Design review of a minibinder against a Pseudomonadota histidine phosphatase

Target, a histidine phosphatase superfamily (branch 1) protein or one domain of it: MRHGEPQLAKGGWIAPMQMGQWIDLYNQSLIKEGGIPAECPVAALAASTIVASTAPRACSSARALGDLPFTQEAIFIEAGLPFALWKAPWLPPQAWAVIFRLLWLCGYARGSDSLTLTRQRARAAAERLVALAAKGPVLLVGHGIMNRLIGKELQALGWLARNRQGSRYWSMGVYEM

Starting binder: HKPLTEEQKEFKRRLRKAMYELMDAEKERVRKRGEESGDEKEADKIIELIDEFLETDAQLELDSLDDFFRQRQ

The site had a hydrophobic stretch, running from target L91 and P92 along a helix bearing A95, V98, I99, L102, L105 and C106. Beside it lay a basic region that included target R2, R148 and K152. The binder's first helix lay against the hydrophobic stretch, while its second spanned both regions and reached the target's K10 to W13 loop. All structures and binding effects here were computed rather than measured, and may be mistaken.

Mutant 1. Given E61Y and F69L, both in the second helix, the model expected diminished binding. In the starting binder, E61 had rested against target V98 and F69 against target P92. The mutant could not be placed reliably, and neither mutation could be blamed alone. The starting binder remained the parent sequence.

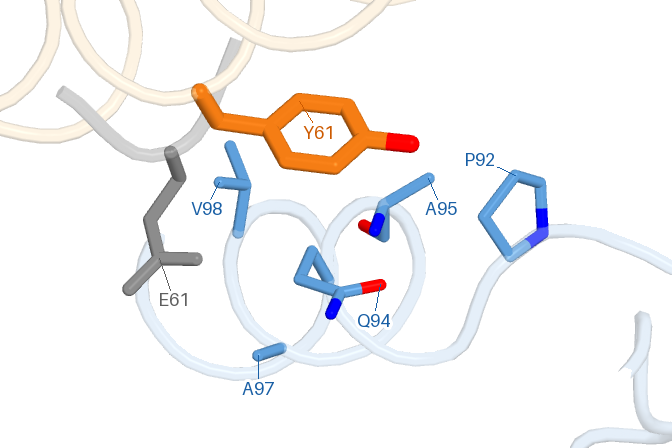
E61Y is shown near target Q94, A95 and V98, with the old side chain gray, the new one orange and target residues blue. In every panel, a dashed line is a polar contact in that particular model; the discussion ignores those that don't recur across predictions.

Mutant 2. The model said M19F greatly strengthened the interface. From the first helix, methionine had touched only target L102, whereas phenylalanine covered V98, I99 and L102. The broad ring probably fitted this hydrophobic surface more fully. Nearby contacts shifted too: binder F11 traded target A95 for W13, binder M23 and I50 gained target C106 and L105 respectively, and binder L22 left target L102. M19F was carried forward.

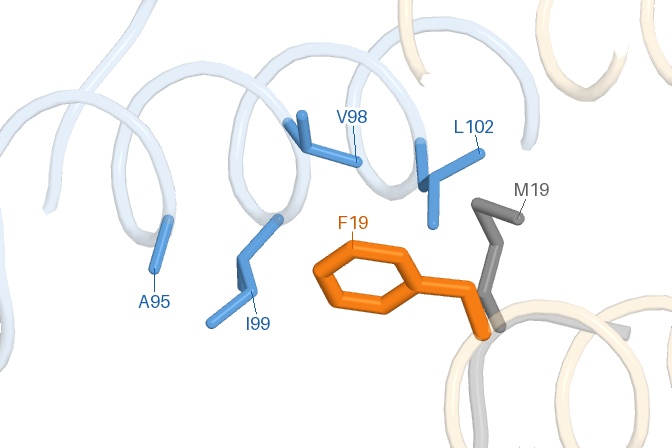
M19F is shown with target A95, V98, I99 and L102.

Mutant 3. Modeling suggested that, upon M23G, the binder lost much of its affinity. M23 had extended from the first helix to target L102 and C106, and no dependable binding arrangement emerged without it. Glycine removes that packing and tends to loosen helices, which may have mattered in this particular sequence. The parent sequence was kept.

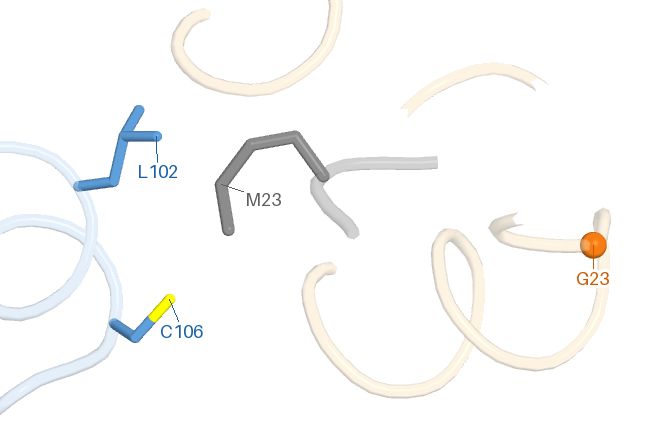
M23G is shown with target L102 and C106, the mutant laid onto the earlier design's pose.

Mutant 4. With F11I in place, predicted binding fell sharply. F11, early in the first helix, had nestled against target loop residues W13, L91 and P92. The mutant's position on the target was uncertain, but a shorter, branched side chain plausibly could not stand in for the ring. The mutation was dropped.

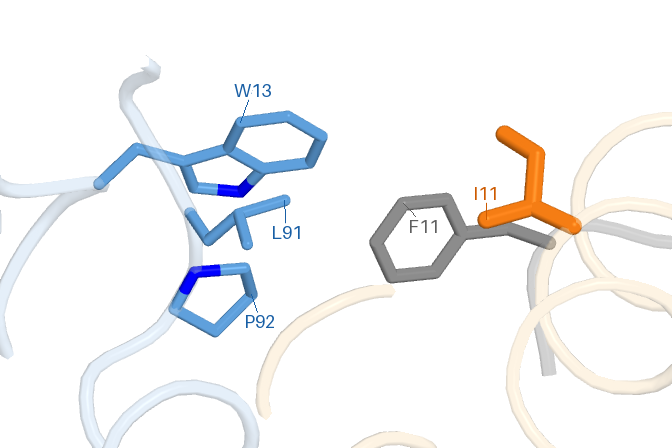
F11I is shown with target W13, L91 and P92.

Mutant 5. Given D57H, the model expected greatly diminished binding. D57, in the second helix, had formed salt bridges with target R2 and R148. Histidine still touched target I145 and hydrogen-bonded to the G144 backbone, but both bridges vanished, as did the hydrogen bond from binder T56 to target R148. A mostly neutral ring seemed a poor substitute for an acid between two arginines, and D57 stayed.

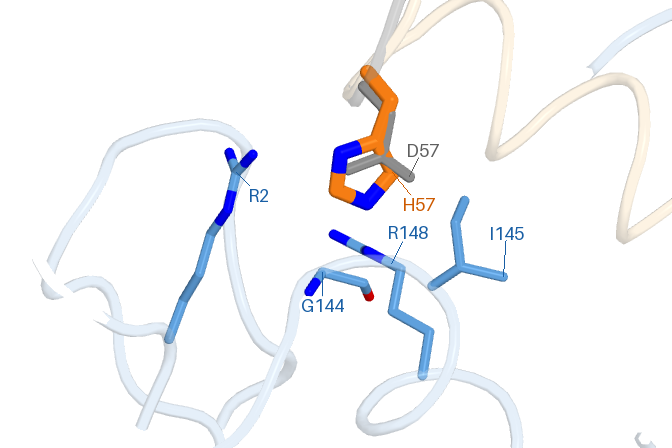
D57H is shown with target R2, G144, I145 and R148.

Mutant 6. The model said R72N strengthened the interface. At the end of the second helix, arginine had only grazed target G11 and G12. Asparagine made a hydrogen bond to the G11 backbone, so its short amide probably suited a loop whose glycines leave the main chain accessible. R72N joined M19F in the parent sequence.

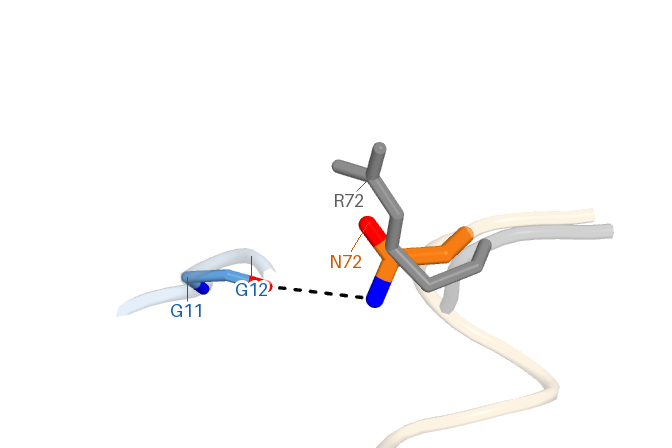
R72N is shown with target G11 and G12.

Mutant 7. Modeling suggested that E61L cost the binder a great deal of affinity. Leucine kept glutamate's contact with target V98 and added A95, so the local contacts did not explain the drop. Elsewhere, binder F11 lost target W13 and P92, and binder L49 lost target L115, perhaps reflecting a less favorable seating of the helices. E61 was retained.

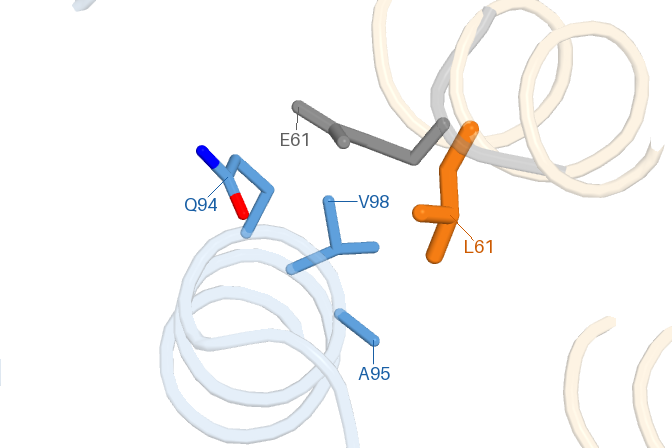
E61L is shown with target Q94, A95 and V98, the old binder laid onto the new pose.

Mutant 8. With F11I in place, now alongside R72N, predicted binding fell steeply. Isoleucine reached target W13 but not L91 or P92, supporting the idea that the ring was needed to span both loops. Binder F19 also exchanged target L102 for A95. The parent sequence was unchanged.

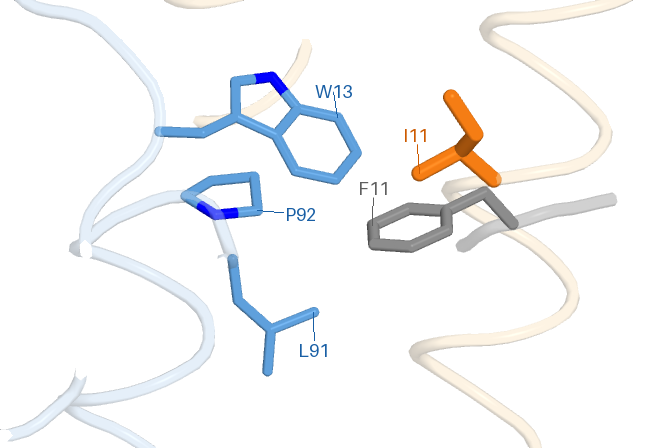
F11I is shown beside target W13, L91 and P92.

Mutant 9. Given E52W, the model expected essentially unaltered binding. In the second helix, E52 had formed salt bridges with target K152 and R164. Tryptophan gave these up, stayed against target R148 and reached I145. Binder E48 gained a salt bridge to target R148 as binder T56 lost its hydrogen bond there. Gains and losses apparently balanced, and the mutation was not adopted.

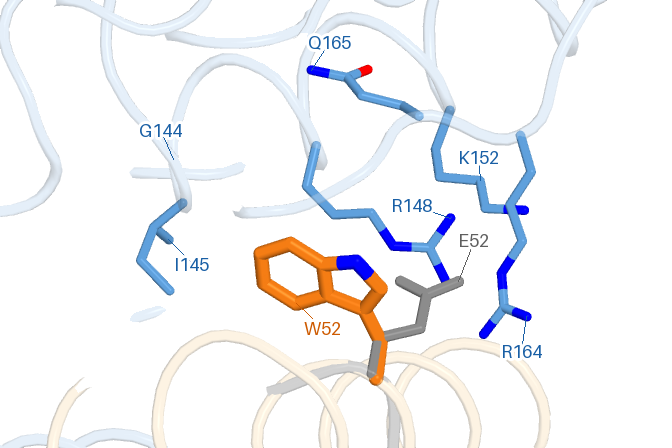
E52W is shown with target I145, R148, K152 and R164.

Mutant 10. The model said N72E left the interface about as strong as before. A hydrogen bond to target W13 replaced the one to the target G11 backbone, suggesting that either polar link to this loop would serve. The parent sequence kept N72.

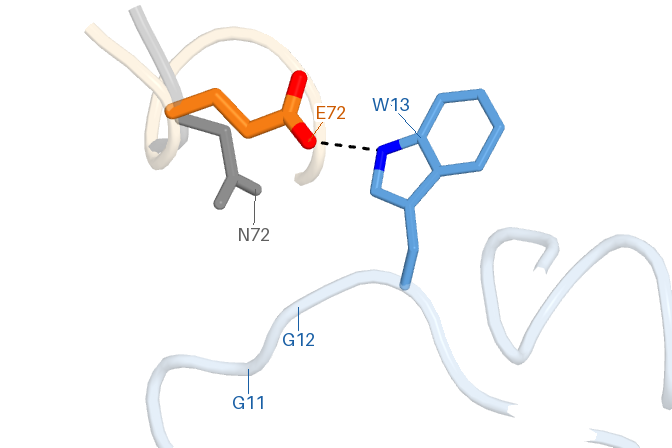
N72E is shown with target G11, G12 and W13.

Mutant 11. Modeling suggested that, upon L49F and F68M, the binder lost substantial affinity. Along the second helix, L49 had contacted target L115, L149 and K152, while F68 had sat among target G12, W13, P92, P93 and Q94. The mutant gave no trustworthy complex. Crowding at the first site or loss of the ring at the second could have been responsible, and neither mutation was kept.

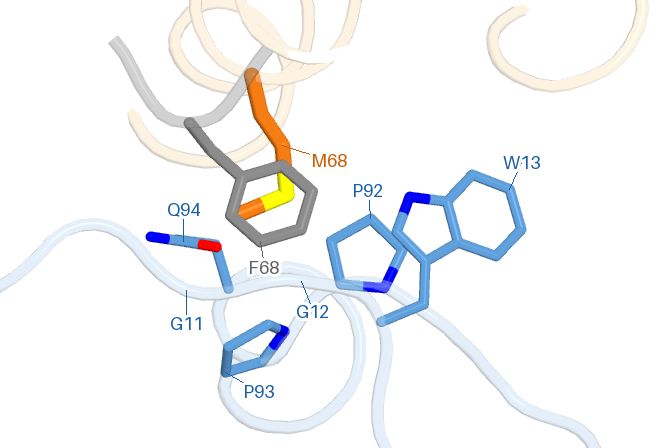
F68M is shown with target G12, W13, P92, P93 and Q94.

Mutant 12. With F68V alone in place, predicted binding fell markedly. The model could not settle on a placement for this mutant. Valine was probably too small to fill the space between target W13 and the P92 to Q94 segment, where tryptophan and prolines offer good partners for an aromatic ring. F68 stayed.

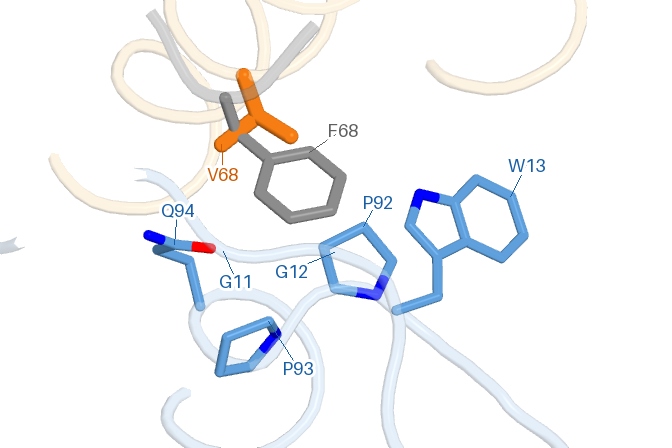
F68V is shown with target G12, W13, P92, P93 and Q94.

Mutant 13. Given D57Y, the model expected much weaker binding. Tyrosine lay against target R2, G144 and I145, but the salt bridges to R2 and R148 were gone, and binder T56 again lost its hydrogen bond to target R148. As with histidine, added bulk apparently could not replace the negative charge. The mutation was set aside.

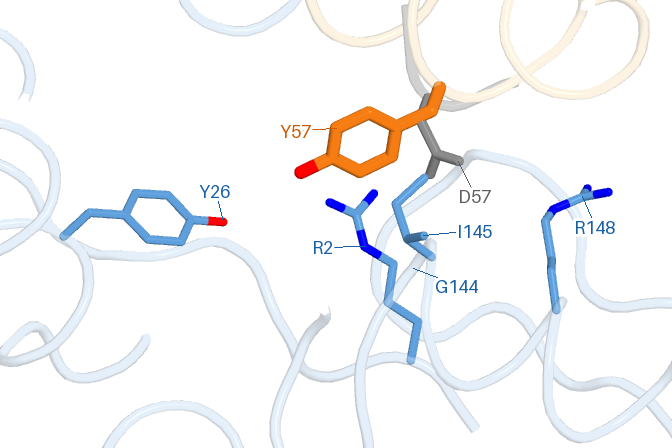
D57Y is shown with target R2, G144, I145 and R148.

Mutant 14. The model said M23G and K45A together strengthened the interface. K45, in the second helix, had held a positive charge near target R119, and alanine removed it while barely brushing that residue. Glycine gave up most of methionine's contact with target L102 and C106, but binder L22 now met target I99 and L102, and binder F19 shifted from target L102 to A95. Since M23G alone had fared badly, relief of repulsion was a plausible cause of the gain. However, K45A was never tested alone, and the parent sequence had also acquired R72N since mutant 3. Both mutations were carried forward.

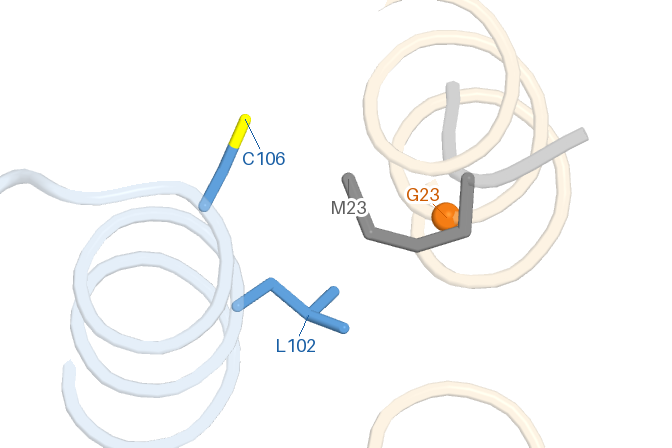
M23G is shown with target L102 and C106.

Mutant 15. Modeling suggested that, upon E42F and I50E, the binder's affinity dropped heavily. In the second helix, E42 had formed a salt bridge with target R119, and I50 had leaned on target L105. No reliable complex was obtained. Losing the charge pair or placing an acid against leucine could each have hurt, but their effects were not separated. Neither was kept.

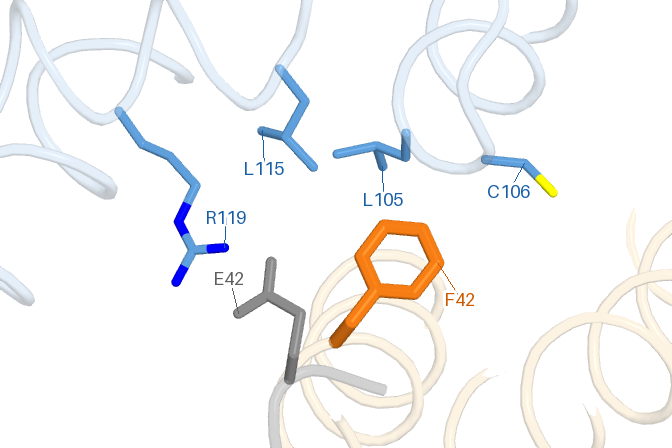
E42F is shown with target L105, C106, L115 and R119, the mutant laid onto the earlier design's pose.

The best design overall was mutant 14, carrying M19F, M23G, K45A and R72N. It was predicted to bind far better than the starting binder, and its interface was modeled with confidence.

Final binder: HKPLTEEQKEFKRRLRKAFYELGDAEKERVRKRGEESGDEKEADAIIELIDEFLETDAQLELDSLDDFFRQNQ

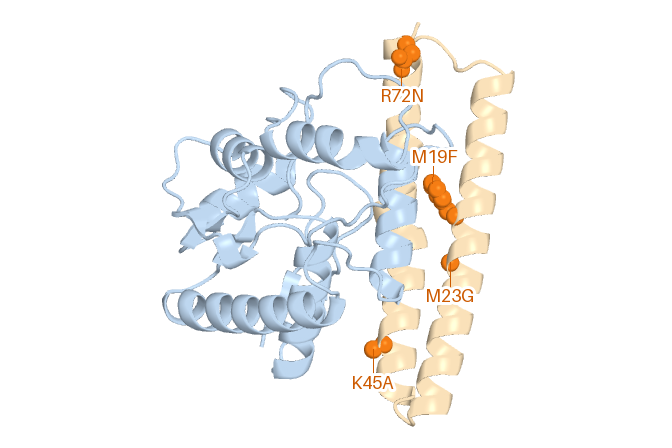
The whole final complex is shown with the target pale blue, the binder pale orange and the side chains that differ from the start as orange spheres.

The predictions favored three aromatic anchors on the binder: F11 across target W13, L91 and P92, F19 on the target helix around V98 and I99, and F68 between target W13 and P92 to Q94. They also favored an acid at binder position 57, paired with target R2 and R148, and a hydrogen-bonding asparagine or glutamate at position 72. Binder position 52 accepted either glutamate or tryptophan. The best design retained hydrophobic L49 and I50, and faced target R119 with acidic E42 and neutral A45, although these positions were only tested in paired mutations.

The predictions argued against smaller aliphatic side chains at binder positions 11 and 68, neutral rings at 57 and leucine at 61, and more tentatively against a positive charge near target R119. Glycine at binder position 23 was favored only in the sequence that also carried K45A and R72N.